# Nanobody substitutions against a DUF892 family protein from Flavobacterium sp.

Target: MITTKNNQPNQNKTDNSFQKHIESKNCNAFLDELIDIYNSEKNLNVTLPEMIKNAHDTETEKALTTHLKFTQEHIKRLEDFFVSINQPVN

Starting nanobody (both chains numbered sequentially): QVQLQESGGGLVQPGGSLRLSCAASGSLLSFSLLGWYRQPPGKQREWVATIDSLGIAIYADSVKGRFAISRDNAKNTVYLQMNDLKPEDTAVYYCNAISVSSDSWGQGTQVTVSS

Modelled complex:
């Protein structure tokens, strides 16, 4: 299980500056991980159609096609998330 | 050419658990997807789960929530944790590794779920 926790006191300006630094640092690491996942999913979206063409039997083709469908859904959810935080990747 | 060998099958009661292992003779990093399939008695082989190089996993509806696929790239091993087993999970389970250019299969391991 991945646990990421912000320390969240919203006290005075000094505390707010420290809290924003912590939140920015956590957000950058989290966003970097999501960008890596996004790039991997984009690459799989390109390679899966070729793997499907080369599949040796119907059950393998079904598995790859299902994985492609979920890959595309994951890409869309990631893109929607990045738009929602004003960090579009497209 | 990578060789795959499954292990960990056996007889288990309904509601029980088993963990299957699939050892590869070489690096798993050259494959786009790793997976598990099963062939129930008298039926065609059916897909169970796939996992990509970042650990993102997709499951057939019949096993979702009960089975978990994982990988250990350092040990060149793929796992299938099977929980809350049911008689309909009885099958020979096969490990598979797929890239654009290759498609490798193991020999299978028997799982029998019976009271």
């Amino acid at each position: 299980m991945i646990t990421t926790k912000n320390n969240q006191p919203n006290q005075n300006k000094t505390d707010n500056s420290f809290q924003k630094h912590i939140e920015s640092k956590n957000c950058n690491a989290f966003l970097d991980e999501l960008i890596d996942i996004y790039n991997s999913e984009k690459n799989l979206n390109v390679t899966l159609p070729e793997m499907i063409k080369n599949a040796h039997d119907t059950e393998t083709e079904k598995a790859l096609t299902t994985h492609l469908k979920f890959t595309q859904e994951h890409i869309k959810r990631l893109e929607d998330f990045f738009v929602s935080i004003n960090q579009p990747v497209n | 050419q990578v060789q795959l060998q499954e292990s960990g099958g056996g007889l288990v009661q309904p509601g029980g658990s088993l963990r299957l292992s699939c050892a590869a003779s070489g690096s798993l990093l050259s494959f786009s997807l790793l997976g598990w399939y099963r062939q129930p008695p008298g039926k065609q082989r059916e897909w169970v789960a796939t996992i990509d190089s970042l650990g993102i996993a997709i499951y057939a509806d019949s096993v979702k929530g009960r089975f978990a696929i994982s990988r250990d790239n350092a040990k060149n091993t793929v796992y299938l944790q099977m929980n809350d087993l049911k008689p309909e999970d009885t099958a020979v389970y096969y490990c598979n590794a797929i890239s654009v250019s290759s498609d490798s299969w193991g020999q299978g391991t028997q799982v029998t779920v019976s009271s």

All structures here were modeled, and every binding effect is a prediction drawn from them, not a measurement.

## S32Q, D52S and S101N

In the binder, Ser32 of CDR1 rested on target Met51, Asp52 of CDR2 sat near the like-charged target Glu41, and Ser101 of CDR3 had no consistent partner. With all three substituted, the candidate was predicted to bind much more strongly and became the running best. Gln32 reached Leu44 as well as Met51, Ser52 grazed Glu41, Leu44 and His67, and Asn101 remained unengaged. Longer reach or reduced repulsion may have helped, but the effects were not separated.

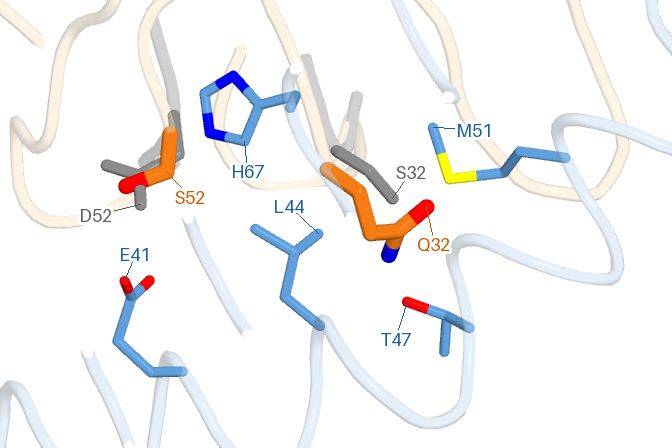
S32Q and D52S near target Glu41, Leu44 and Met51, with old side chains gray, new ones orange and target residues blue. In every panel, a dashed line is a polar contact in that particular model; the text follows the consensus of the predictions, so the two can differ.

## S52D and I98F

Binder Ser52 skimmed target Glu41, Leu44 and His67, while Ile98 of CDR3 lay against Met51. The pair of substitutions made for a worse predicted binder and was dropped. Asp52 contacted Leu44 but again neighbored Glu41, and Phe98 spread across Met51, Thr60 and Leu64. Charge or ring bulk could have outweighed the added contact.

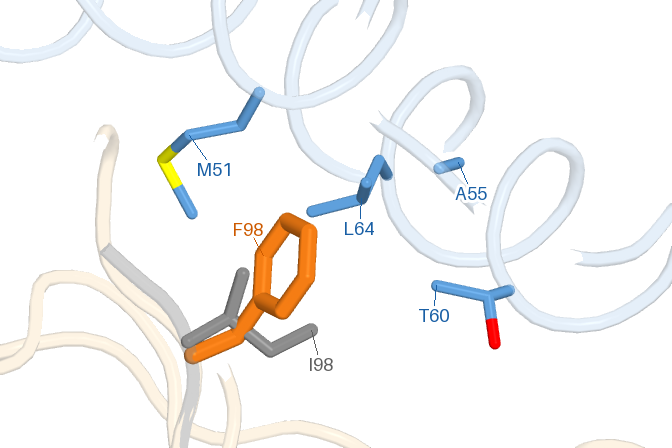
I98F beside target Met51, Thr60 and Leu64.

## L33I

Binder Leu33, in CDR1, touched target Met51 and His67. When it came to L33I, predicted binding got much better, making this the running best. Ile33 kept both partners and added Leu48 and Leu64, although binder Val100 lost a backbone hydrogen bond to target Asn54. Branching closer to the backbone probably fitted this hydrophobic patch better without any added bulk.

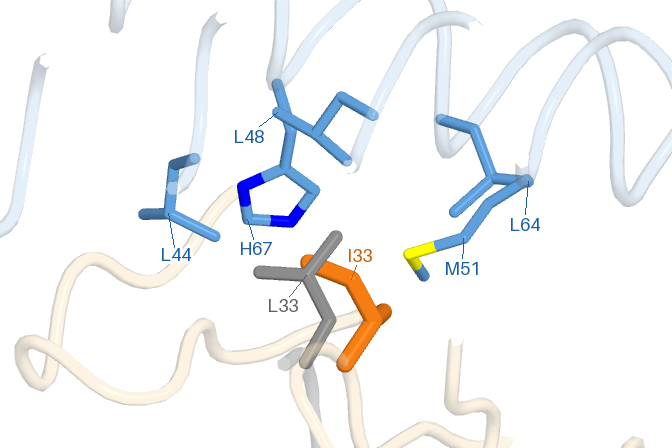
L33I among target Leu48, Met51, Leu64 and His67.

## Q32N, T50D and S52Y

Binder Gln32 lay on target Leu44 and Met51, Thr50 of CDR2 hydrogen-bonded to His67, and Ser52 brushed Leu44 and His67. Edited this way, the nanobody was expected to bind far less strongly and was set aside. No reliable binding arrangement emerged, leaving shorter reach, new charge and extra bulk as unresolved explanations.

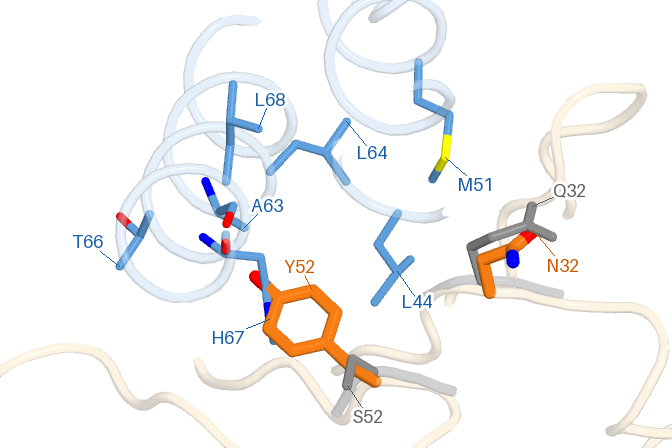
Q32N and S52Y overlaid on the earlier pose, near target Leu44, Met51 and His67.

## I56T and I98F

Binder Ile56, in CDR2, leaned on target His74, and Ile98 on Met51 and Leu64. These substitutions made for a much worse modeled binder and were not kept. The nanobody docked differently, with Thr56 grazing Asn26 and Cys27 and Phe98 against Arg77 and Leu78, suggesting that the original fit had been destabilized.

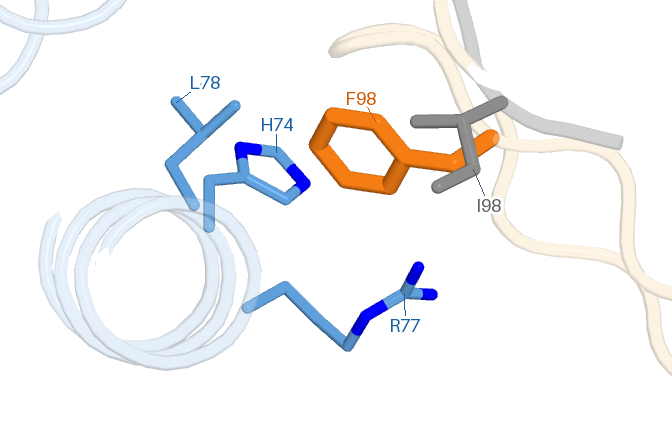
I98F near target His74, Arg77 and Leu78, with the old binder overlaid on the new pose.

## I56T

This candidate changed only binder Ile56, the neighbor of target His74. Predicted binding got much worse, and the running best stood. The nanobody again docked differently, placing Thr56 on target Phe30. In this background, the smaller, more polar side chain apparently could not hold the loop at its former site.

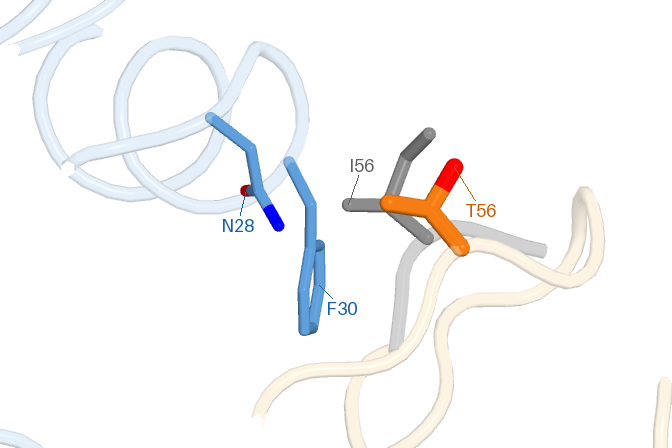
I56T near target Asn28 and Phe30, with the old binder overlaid on the new pose.

## S53W and I58S

In the binder's CDR2, Ser53 scarcely met target Leu44, whereas Ile58 covered Thr66, His67 and Phe70. With both replaced, the candidate was predicted to bind far less strongly and was dropped. Trp53 hydrogen-bonded to Ser40 and Ser58 to His67, but the pose shifted and binder Ile56 left target His74. The new hydrogen bonds probably did not repay the lost nonpolar contact.

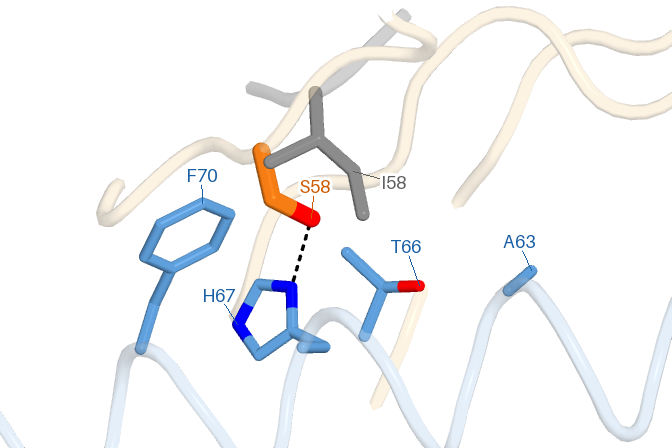
I58S beside target Thr66, His67 and Phe70.

## I33N, T50Q and I58L

Binder Ile33, Thr50 and Ile58 all touched target His67, with Ile33 also meeting Leu48, Met51 and Leu64. Replacing them made for a much worse predicted binder, which was discarded. Its placement was uncertain. Putting polar asparagine against a hydrophobic patch was one plausible cost among the three changes.

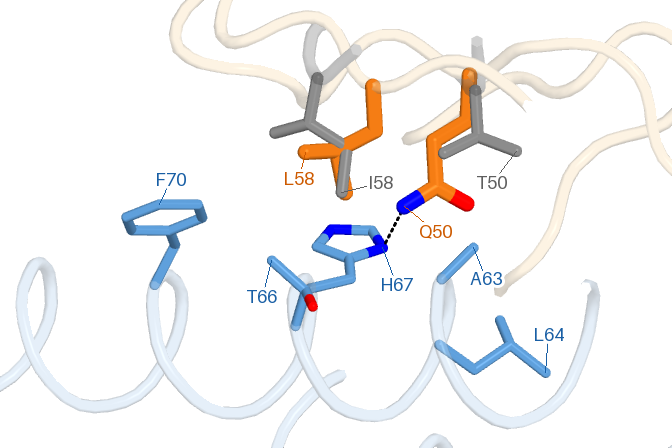
I58L and T50Q near target Thr66, His67 and Phe70.

## S52L and L54F

Binder Ser52 lightly touched target Leu44 and His67, and Leu54 of CDR2 rested on Ser40, Glu41 and Leu44. With this pair, computed binding got much worse, so neither was retained. No dependable pose was found; two larger side chains may have crowded the loop against the target's helices.

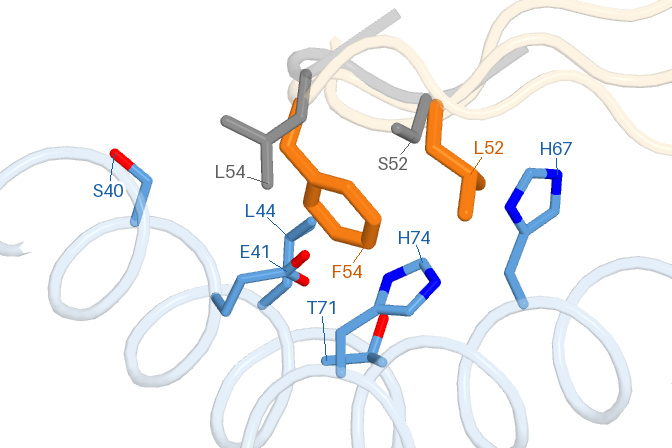
L54F and S52L overlaid on the earlier pose, near target Ser40, Glu41, Leu44 and His67.

## V100A

Binder Val100, in CDR3, sat against target Thr47 and Met51. Trimmed to alanine, the nanobody was expected to bind less strongly, so valine stayed. Ala100 only skimmed Met51 and Asn54, suggesting that valine's branches supplied useful nonpolar contact.

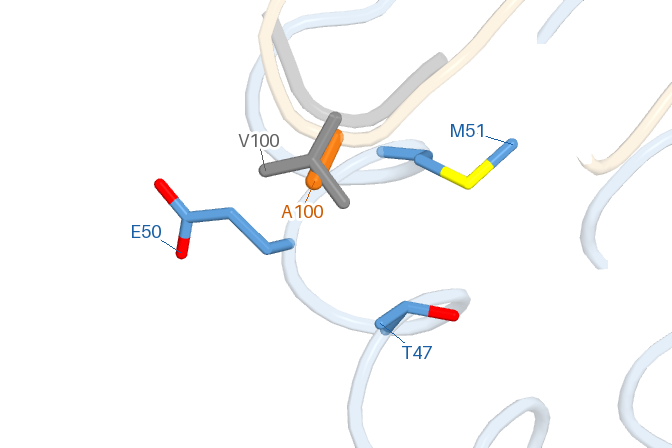
V100A beside target Thr47, Glu50 and Met51.

## I33A and I58Q

Binder Ile33 occupied the target patch around Leu48, Met51 and Leu64, and Ile58 covered Thr66, His67 and Phe70. The substitutions made for a far worse predicted binder and were dropped. The complex could not be modeled with confidence, plausibly because two hydrophobic anchors were removed at once.

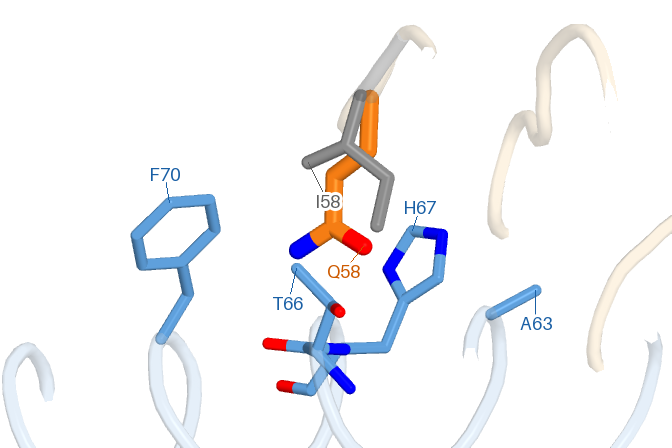
I58Q overlaid on the earlier pose, near target Thr66, His67 and Phe70.

## I51V and L54D

Binder Ile51, in CDR2, hardly touched target His67, while Leu54 lay on Ser40, Glu41 and Leu44. Here predicted binding got much worse, and the running best was unchanged. Val51 remained marginal, but Asp54 brought negative charge near Glu41, and binder Ile56 lost target His74. Trading leucine's packing for repulsion seemed the likelier cause, though it was not tested alone.

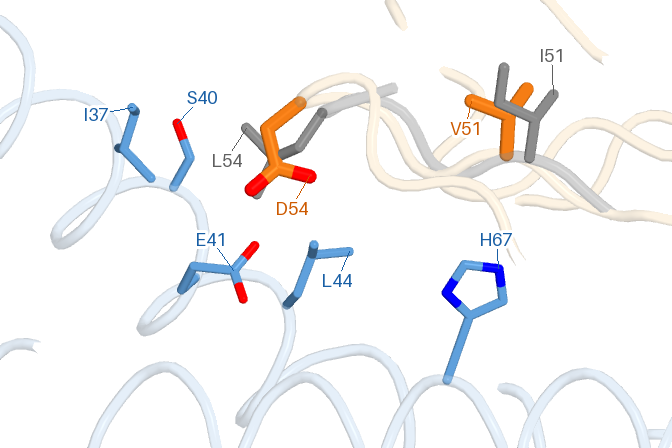
L54D and I51V near target Ser40, Glu41, Leu44 and His67.

## T50L and I51F

Binder Thr50 hydrogen-bonded to target His67, which Ile51 only grazed. With both enlarged, the candidate was predicted to bind far less strongly and was not kept. Leu50 met Ala63 and His67 without the hydrogen bond, Phe51 added little, and binder Ile33 lost target Met51. Both the missing hydroxyl and the bulk may have disturbed the fit.

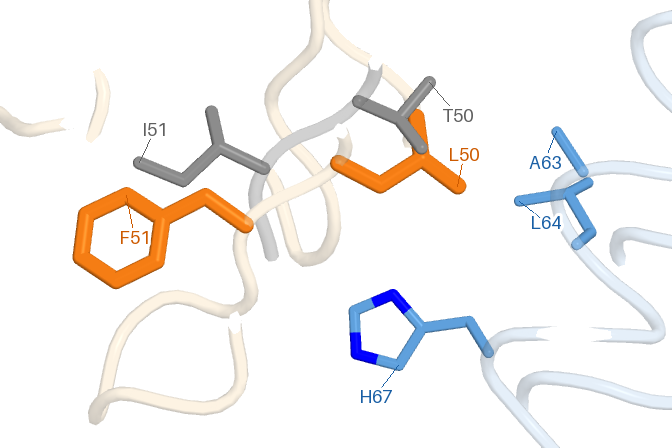
T50L and I51F near target Ala63, Leu64 and His67.

## Q32F, T50N and I98L

Binder Gln32 touched target Leu44 and Met51, Thr50 bonded to His67, and Ile98 met Met51 and Leu64. Changing all three made for a much worse modeled binder, which was discarded. With no trustworthy pose, the contacts could not explain the loss.

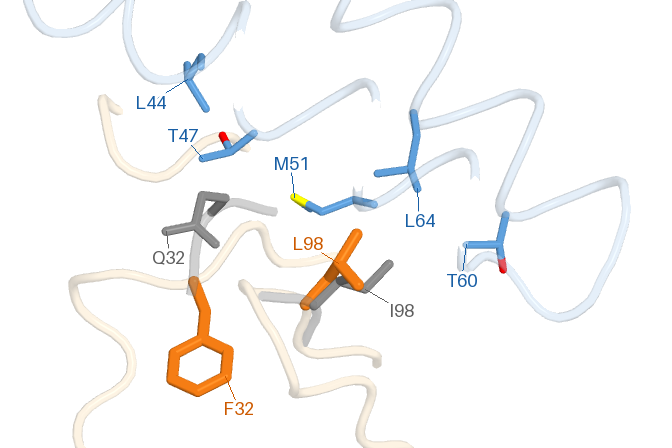
I98L and Q32F overlaid on the earlier pose, near target Leu44, Met51 and Leu64.

## I56W and S99F

Binder Ile56 rested on target His74, and Ser99 of CDR3 brushed Met51. When it came to these aromatic replacements, predicted binding got much worse, and both were dropped. In a different pose, Trp56 met Ala29 and Phe30 while Phe99 met His74 and Leu78. The rings may have been hard to accommodate at the original site.

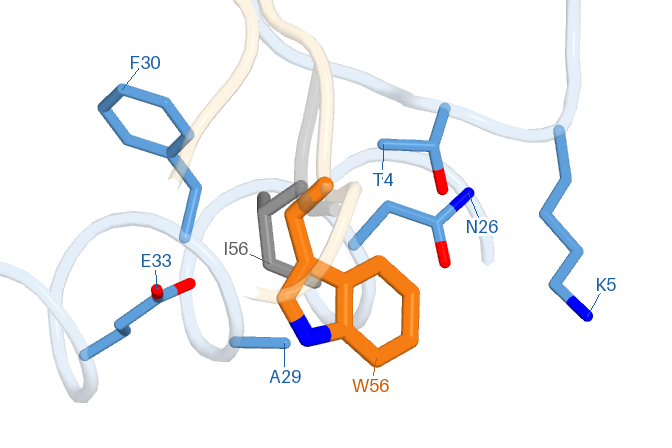
I56W near target Ala29 and Phe30, with the old binder overlaid on the new pose.

## S52D and I56T

Binder Ser52 skimmed target Leu44 and His67, and Ile56 contacted His74. With both substituted, the candidate was predicted to bind more strongly and became the running best. Asp52 lay against Leu44 despite nearby Glu41, and Thr56 stayed on His74. Because I56T alone had fared much worse, Asp52 made the difference in this background, perhaps by steadying the loop. The contacts did not fully explain this, but its charge was evidently not always a net liability.

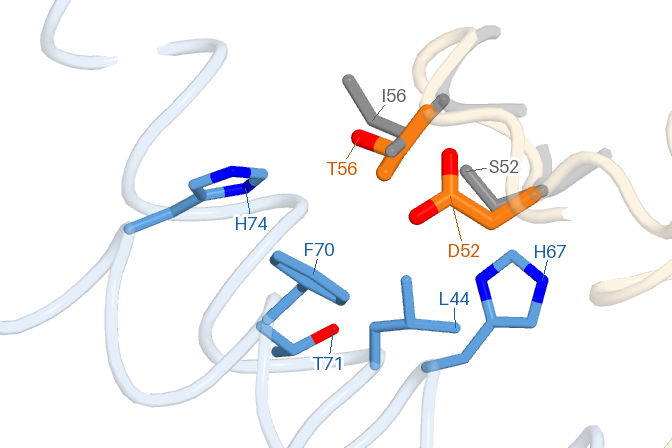
S52D and I56T near target Leu44, His67 and His74.

## L54Y

Binder Leu54 now touched target Ser40 and Glu41. L54Y made for a worse predicted binder, so leucine stayed. Tyr54 lay on Ile37 and Ser40, and binder Asp52 gained a hydrogen bond to target His67. However, binder Thr50 lost its packing and backbone hydrogen bond there, and Thr56 left target His74. The larger ring probably nudged CDR2 out of position.

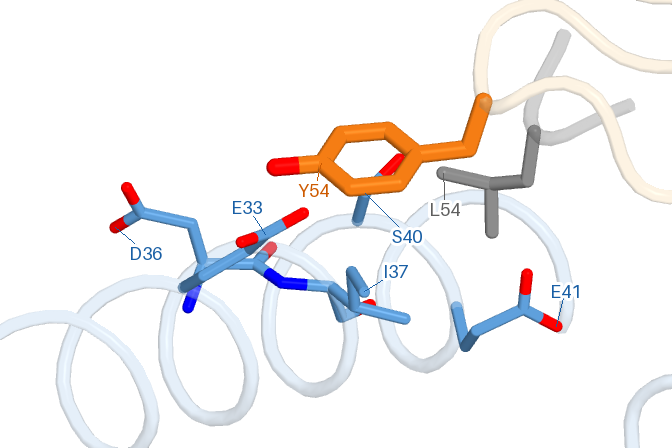
L54Y beside target Ile37, Ser40 and Glu41.

## I98P

Binder Ile98 lay against target Met51. With proline there, computed binding got much worse, and the substitution was dropped. Pro98 hardly reached Met51, and the binder's framework contacts rearranged, with Tyr37 trading its packing on target Glu59 and Thr60 for a hydrogen bond to Thr60. Proline's short reach and constrained backbone were likely responsible.

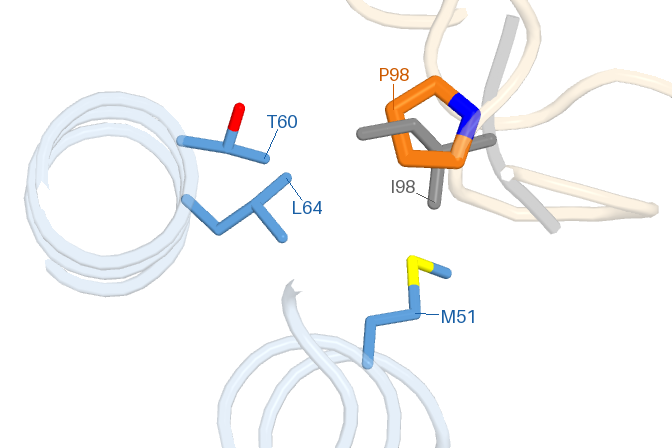
I98P near target Met51, Thr60 and Leu64.

## I33P, S53R and S99N

Binder Ile33 contacted target Leu48, Met51, Leu64 and His67, while Ser53 and Ser99 grazed Leu44 and Met51, respectively. So edited, the nanobody was expected to bind far less strongly and was set aside. No credible pose emerged. Losing Ile33 was a plausible cause, but the other substitutions could have contributed.

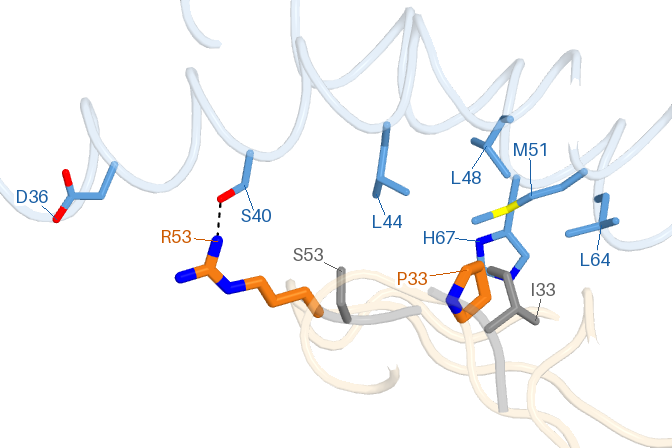
I33P and S53R near target Ser40, Leu44, Met51 and His67.

## What the predictions favored

The overall best was the S52D and I56T candidate, which differed from the start by S32Q, L33I, I56T and S101N, with Asp52 restored. It had a confidently modeled interface and was predicted to bind much more strongly than the starting nanobody.

Final sequence: QVQLQESGGGLVQPGGSLRLSCAASGSLLSFQILGWYRQPPGKQREWVATIDSLGTAIYADSVKGRFAISRDNAKNTVYLQMNDLKPEDTAVYYCNAISVNSDSWGQGTQVTVSS

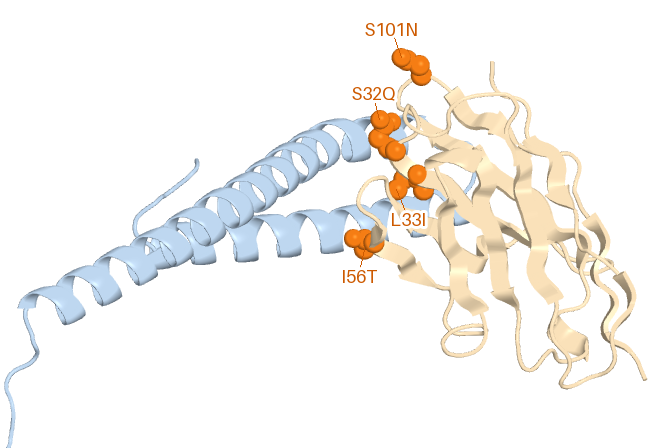
The final complex, with the target pale blue, the binder pale orange and side chains differing from the start as orange spheres.

The predictions favored medium-sized, branched hydrophobic side chains against this largely helical surface. The clearest case was binder Ile33, against target Leu48, Met51, Leu64 and His67. Single substitutions also supported binder Ile98 on target Met51, Val100 on Thr47, and Leu54 on Ser40 and Glu41.

Other preferences rested on combined changes: binder Gln32 reaching target Leu44 and Met51, the small polar Thr50 hydrogen-bonding to His67, and hydrophobic Ile58 covering Thr66, His67 and Phe70. Thr56 at target His74 was favored only alongside binder Asp52. The binder's framework Tyr37 and Trp47, never varied, contacted the target between Glu59 and Ala63.

The models argued against tyrosine at binder position 54, proline at 98 and alanine at 100. With less certainty about individual causes, they also disfavored aspartate at 54, bulky aromatics in the loops, and small or polar replacements for Ile33 and Ile58.